# Sequence changes in a nanobody against a DUF4398 domain-containing protein

The target was a DUF4398 domain-containing protein from a Desulfobacteraceae bacterium.

Target sequence: MLKEKTIRKFIGISVLTLSLLSGACASGTPPVAKISDVENAIVRARESTAMTYAPLDLKFAEEKLKEAKSLVAQKDYLSASQLLDEALIDAKLAEAKSRSEREKMQTAEMRESIDQMRKEIERKSQGQ

Starting nanobody, numbered sequentially rather than by an antibody scheme: QVQLVESGGGLVQAGGSLRLSCAASGFPISISPSGWYRQAPGKEREFVAAISAGGSRIYYADSVKGRFTISRDNAKNTVYLQMNSLKPEDTAVYYCAVRSRTVYGPYSGEVYWGQGTQVTVSS

Folding the sequences together gives this model.
Amino acid sequence: MLKEKTIRKFIGISVLTLSLLSGACASGTPPVAKISDVENAIVRARESTAMTYAPLDLKFAEEKLKEAKSLVAQKDYLSASQLLDEALIDAKLAEAKSRSEREKMQTAEMRESIDQMRKEIERKSQGQ
Amino acid sequence: QVQLVESGGGLVQAGGSLRLSCAASGFPISISPSGWYRQAPGKEREFVAAISAGGSRIYYADSVKGRFTISRDNAKNTVYLQMNSLKPEDTAVYYCAVRSRTVYGPYSGEVYWGQGTQVTVSS
Repeated sequence: MLKEKTIRKFIGISVLTLSLLSGACASGTPPVAKISDVENAIVRARESTAMTYAPLDLKFAEEKLKEAKSLVAQKDYLSASQLLDEALIDAKLAEAKSRSEREKMQTAEMRESIDQMRKEIERKSQGQ
Repeated sequence: QVQLVESGGGLVQAGGSLRLSCAASGFPISISPSGWYRQAPGKEREFVAAISAGGSRIYYADSVKGRFTISRDNAKNTVYLQMNSLKPEDTAVYYCAVRSRTVYGPYSGEVYWGQGTQVTVSS
């Protein structure tokens, strides 16, 4: 006689447990913001000349983004979200490496320019 | 001293096969993401295939999927590109790209390029 309310409590707990297992995994939202973040990071990496200085990191970011979009189309948002996190790291690494290499090249060009100026100063002092 | 030595290029008829090799020295390829790129005359260098450091991720350009296979032999410190069902549009200079050791942080992971090997596919 007290069993009906007790059974409803246990059924309610069991339904909540089942909902957490299935609903949380299956009913997530598409990771649209992460897709946009990765796309923007790839653009920034390309603008930093990553095709020259970090081509593999850039390519891995691009391919992971493509793969993640396919997972979104299959409604596998958890796998897509995890792969987008990896893609973002790869894209940001590509940008950072490319900026570092461009700075090294600019420094080397500046050193060469200074050396040419030193040679011109030395030539003028000998000519005077 | 880091070196990449590419080999296996040549002249082949359409439908034929070639296997490109990229032998690395001065660093272990087993921890180095690697790939192949190609450049045809008058075109920009384009991606062909890549393999991650652990080998768990392999990517191909759409134009070569199902025909080309990238692989790595860690014991020989070598990356391979098996090219099957070759087409005239595959004609290009093929470059090996290897990212050096990644364990030293972002600035130690420089990319190294081979000098290239010519692949010519006649019709």

All structures and effects on binding were computed rather than measured, and may be mistaken.

## Pro33Asn and Gly109Tyr

Together, Pro33Asn in CDR1 and Gly109Tyr in CDR3 were predicted to strengthen binding. Asn33 lay against target Phe60, as proline had, while Tyr109 lost glycine's backbone hydrogen bond to target Lys97. Among other shifts, binder Tyr59 gained a hydrogen bond to target Glu67. Neither change could be credited alone, and both were carried forward as the baseline, the best design so far.

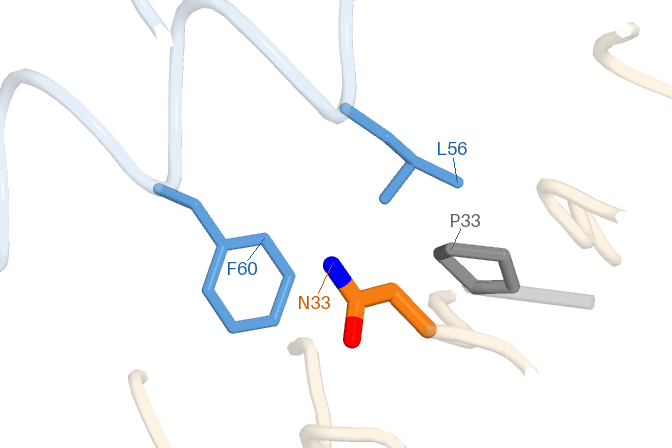
Pro33Asn beside target Leu56 and Phe60, with the old side chain gray, the new one orange and target residues blue. Only one of the repeated predictions is pictured each time, with dashes for its possible hydrogen bonds; a bond that most other predictions lack is treated as absent in the text.

## Ile51Gly and Tyr59His

Computed binding went down sharply with the CDR2 changes Ile51Gly and Tyr59His. In the baseline, Tyr59 rested on target Phe60 and Glu63 and bonded to Glu67, whereas Ile51 only grazed Phe60. The shorter histidine may have fallen short of these partners, but the mutant could not be placed reliably on the target.

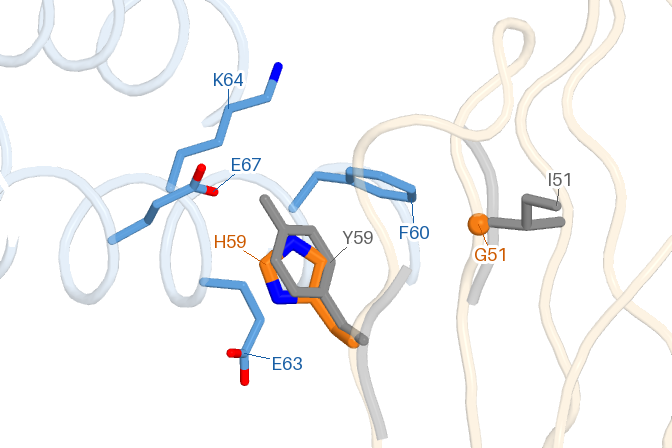
Tyr59His and Ile51Gly laid onto the baseline pose, with target Phe60, Glu63, Lys64 and Glu67.

## Ala50Lys, Ser52Phe and Tyr59Val

The mutant combining Ala50Lys, Ser52Phe and Tyr59Val was predicted to bind far worse. All three original CDR2 residues had touched target Phe60. No dependable complex emerged, but enlarging two small side chains plausibly crowded that ring, and valine could not supply tyrosine's hydrogen bond.

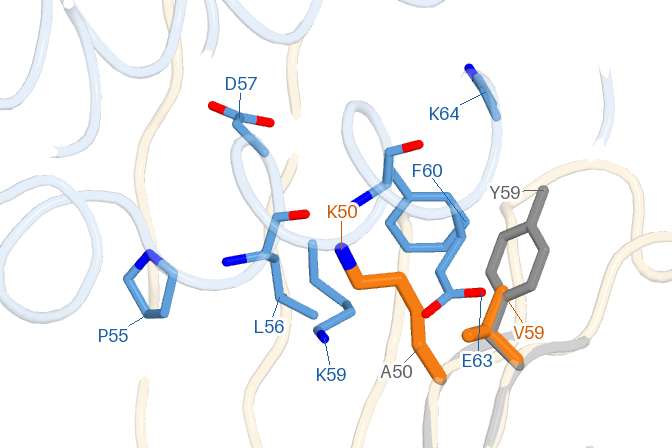
Tyr59Val and Ala50Lys superimposed on the baseline pose, near target Leu56, Lys59, Phe60 and Glu63.

## Tyr59His and Tyr109Phe

Pairing Tyr59His with Tyr109Phe was expected to reduce affinity greatly, and left the binding geometry uncertain. Since Tyr109 had scarcely reached target Lys97, suspicion fell on the loss of Tyr59 from target Phe60, Glu63 and Glu67, although that change was not isolated.

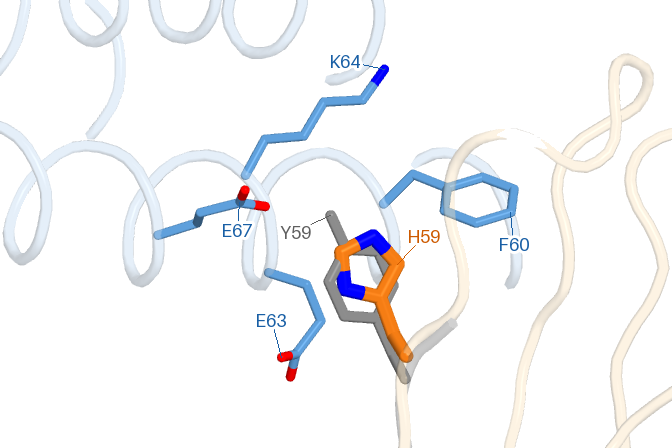
Tyr59His with target Phe60, Glu63, Lys64 and Glu67.

## Ser34Leu, Ala97Ile and Tyr109Gln

Ser34Leu, Ala97Ile and Tyr109Gln were predicted to be tolerated, with binding about unchanged. Leu34, like serine, only brushed target Leu56. Binder Ile97 extended alanine's contact with Leu56 to target Pro55, but binder Tyr37 stopped packing against both, perhaps cancelling any benefit. Gln109 remained marginal, now near target Glu101 and Lys104. The baseline was kept.

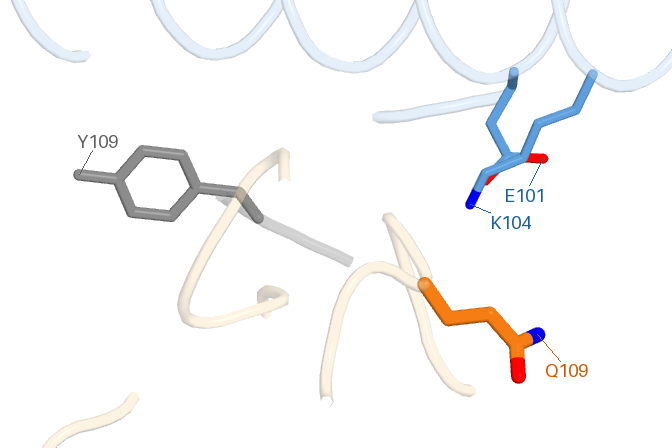
Tyr109Gln near target Glu101 and Lys104, with the old binder laid onto the new pose.

## Asn33Asp, Gly35His and Arg99Tyr

The combination of Asn33Asp, Gly35His and Arg99Tyr was predicted to be severely damaging. In CDR3, Arg99 had lain against target Leu56 and formed a salt bridge with Asp57, which neutral tyrosine could not reproduce. A charge beside target Phe60 or a bulky histidine near Leu56 may also have hurt, but no trustworthy structure was available to examine.

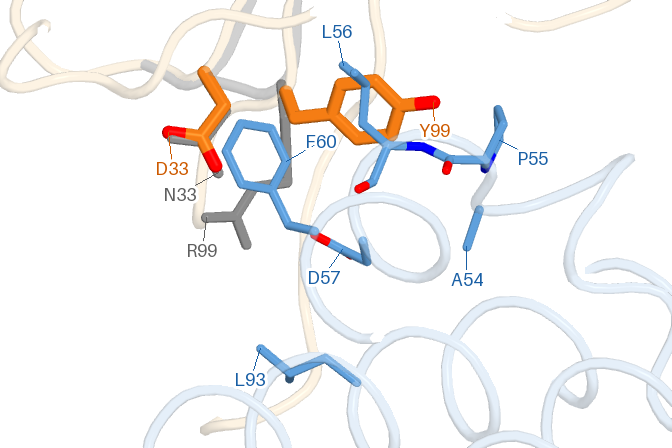
Arg99Tyr and Asn33Asp overlaid on the baseline pose, near target Leu56, Asp57, Phe60 and Leu93.

## Tyr107Phe

Computed binding stayed about level with Tyr107Phe in CDR3. The tyrosine had no stable partner, whereas phenylalanine met target Ala96, and the backbone of binder Tyr109 gained a hydrogen bond to target Lys97. These additions brought no evident advantage, and the change was not retained.

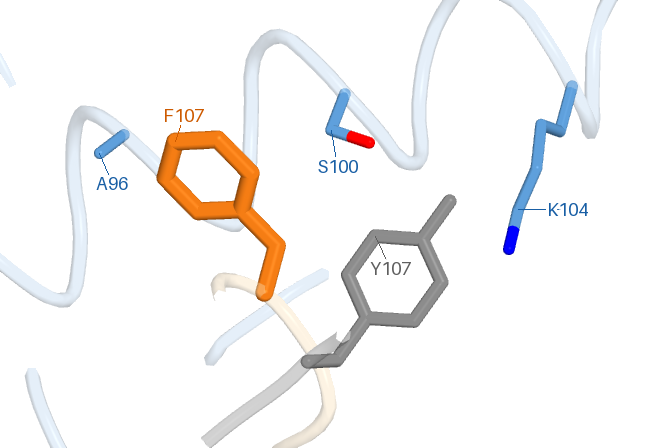
Tyr107Phe with target Ala96, Ser100 and Lys104.

## Val111Tyr

Val111Tyr, also in CDR3, was expected to enhance affinity. Valine had made no persistent contact in the baseline. Tyrosine reached target Tyr53, Ala54, Pro55, Leu56 and Lys97, and hydrogen-bonded to both the backbone and side chain of Asp57. Its ring apparently covered a largely nonpolar patch while offering a hydroxyl to the polar groups alongside. This mutant became the baseline.

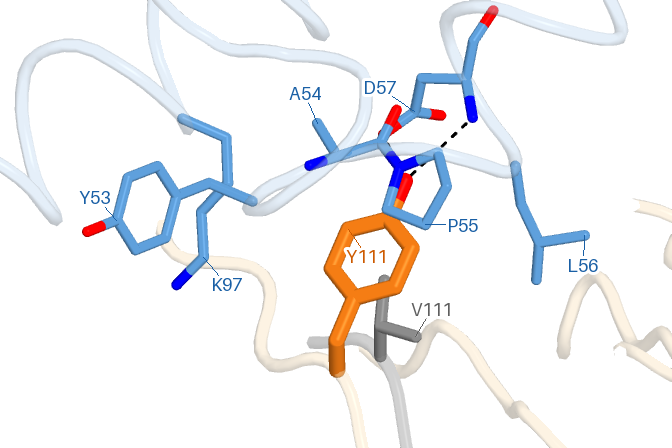
Val111Tyr among target Tyr53, Ala54, Pro55, Leu56, Asp57 and Lys97.

## Gly35Ser

Gly35Ser in CDR1 was predicted to weaken binding greatly. Glycine had made only glancing contact with target Leu56, and the mutant had no reliable placement, so contacts did not explain the loss. The position may have lacked room for a side chain or required glycine's backbone flexibility.

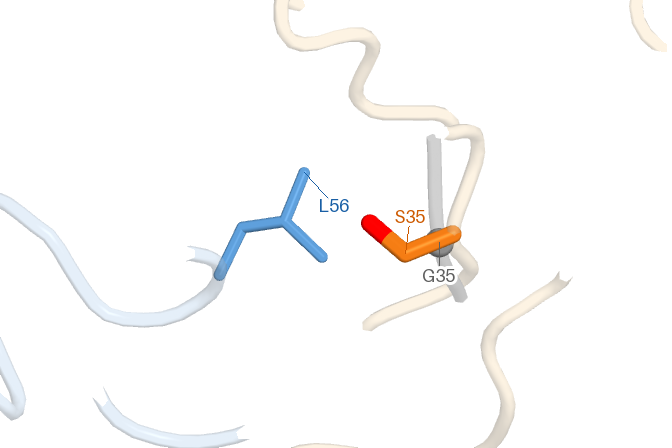
Gly35Ser beside target Leu56.

## Gly35Ser, Ile51Val and Tyr111Phe

With Gly35Ser, Ile51Val and Tyr111Phe, the nanobody was predicted to bind far worse and adopted no convincing orientation. Phenylalanine lacked the hydroxyl that presumably linked Tyr111 to target Asp57. However, Gly35Ser alone had sufficed for a large loss, so little could be inferred about its companions.

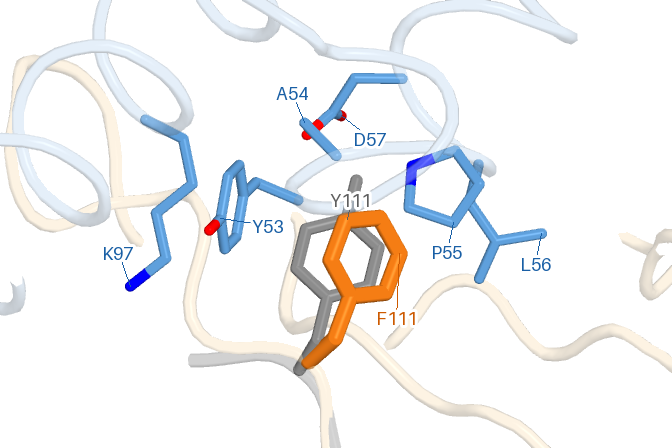
Tyr111Phe laid onto the baseline pose, with target Tyr53 through Asp57 and Lys97.

## Arg57Leu

Computed binding fell steeply with Arg57Leu in CDR2. Arginine had formed salt bridges with target Glu67 and Glu86 while lying against the similarly charged Lys64. Leucine merely skimmed target Phe60 and Lys64. The salt bridges thus appeared to outweigh any repulsion from the lysine.

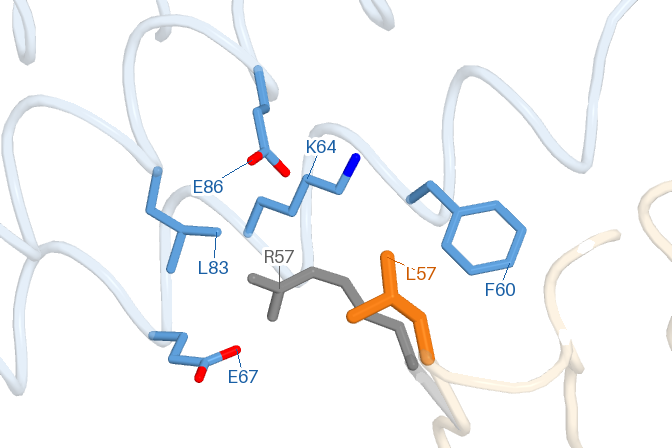
Arg57Leu with target Phe60, Lys64, Glu67, Leu83 and Glu86.

## Asn33Gly

Asn33Gly was predicted to be highly damaging. Glycine gave up asparagine's contact with target Phe60 and only grazed Leu56. Binder Ser52 also lost Phe60, although Tyr107 gained target Leu93. Since proline too had touched Phe60, a side chain here probably helped seat that ring between CDR1 and CDR2.

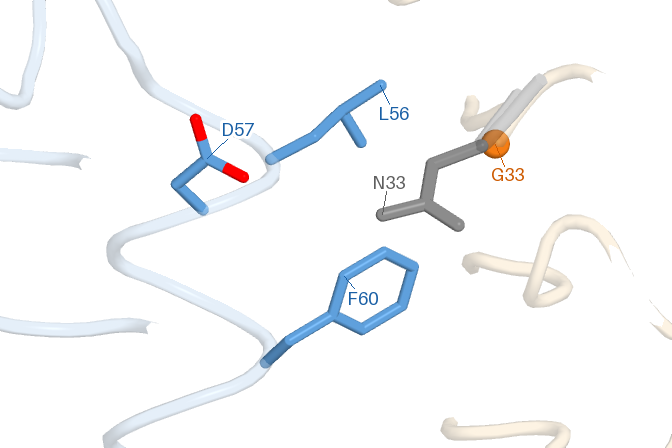
Asn33Gly near target Leu56, Asp57 and Phe60.

## Tyr59Phe, Arg99Met and Tyr111Ile

Introducing Tyr59Phe, Arg99Met and Tyr111Ile was expected to reduce affinity drastically, and yielded no credible complex. Each change removed a polar group: Tyr59 had bonded to target Glu67, and Arg99 and Tyr111 to target Asp57. Hydrophobic bulk seemed a poor substitute, though the individual costs were unresolved.

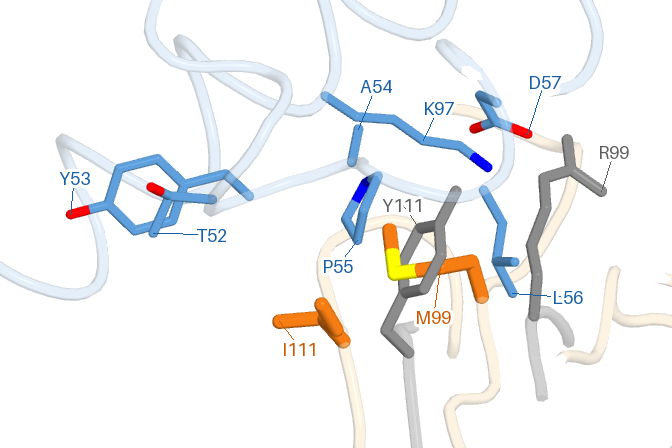
Tyr111Ile and Arg99Met with target Thr52 through Asp57 and Lys97.

## Asn33Val, Ser34Leu and Arg57Asp

A mutant carrying Asn33Val, Ser34Leu and Arg57Asp was predicted to bind much worse, and its position on the target was unclear. Aspartate would have put a negative charge where arginine had paired with target Glu67 and Glu86, making it the likeliest cause. Ser34Leu had been tolerated in another combination, but valine beside target Phe60 may have contributed.

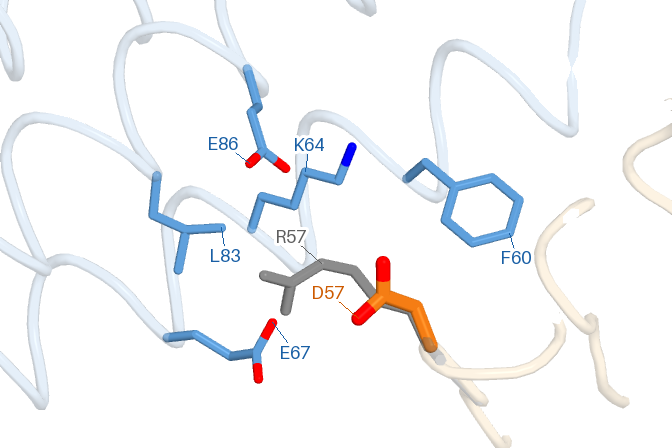
Arg57Asp superimposed on the baseline pose, near target Lys64, Glu67 and Glu86.

## Tyr104Asn, Gly105Asn and Tyr109Gly

Computed binding went up with Tyr104Asn, Gly105Asn and Tyr109Gly in CDR3. Binder positions 104 and 105 had no lasting target contact before or after, and the restored Gly109 kept the backbone hydrogen bond to target Lys97 that Tyr109 made in this baseline. Binder Tyr107 gained target Leu93, while Tyr111 lost target Tyr53. These shifts did not clearly explain the improvement, which may have reflected loop conformation. All three changes were retained.

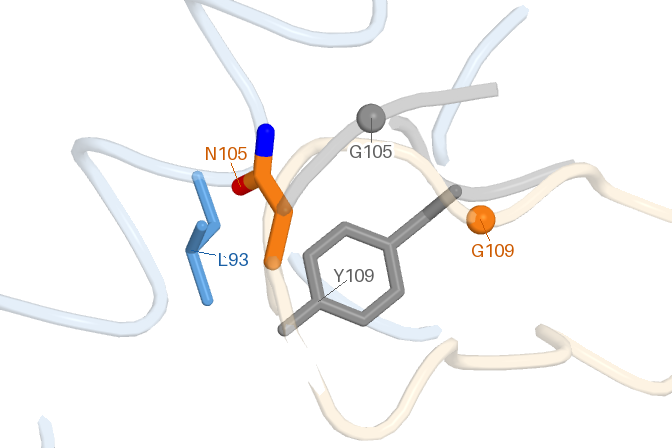
Tyr109Gly and Gly105Asn with target Leu93.

## Pro33Asn, Tyr104Asn, Gly105Asn and Val111Tyr combined

That last mutant was the best overall, differing from the start by Pro33Asn, Tyr104Asn, Gly105Asn and Val111Tyr. It was predicted to bind far better than the starting nanobody, with moderate confidence in the modelled interface.

Final sequence: QVQLVESGGGLVQAGGSLRLSCAASGFPISISNSGWYRQAPGKEREFVAAISAGGSRIYYADSVKGRFTISRDNAKNTVYLQMNSLKPEDTAVYYCAVRSRTVNNPYSGEYYWGQGTQVTVSS

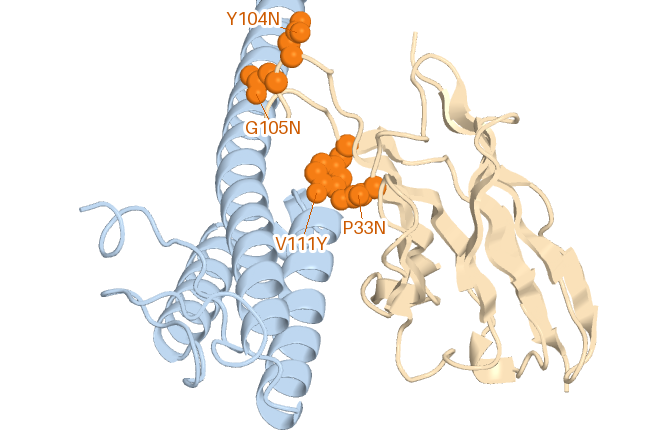
The final complex, with the target pale blue, the binder pale orange and side chains differing from the start as orange spheres.

The predictions favored a binder that surrounded target Phe60 with compact side chains at positions 33, 50 and 52 and a tyrosine at 59, whose hydroxyl could also reach target Glu67. Over target Pro55 and Leu56 they favored aromatic residues: framework Tyr37 and Trp113, together with Tyr111, the only change that improved computed binding by itself. The target's acidic residues were best met by arginines, with binder Arg57 facing Glu67 and Glu86 and, on less direct evidence, binder Arg99 facing Asp57.

Binder positions 107 and 109 allowed some variety. The predictions argued against losing the positive charge at 57, removing the side chain at 33 or adding one at 35, and, from combined changes only, against replacing Tyr59 or Arg99 or enlarging residues 50 and 52.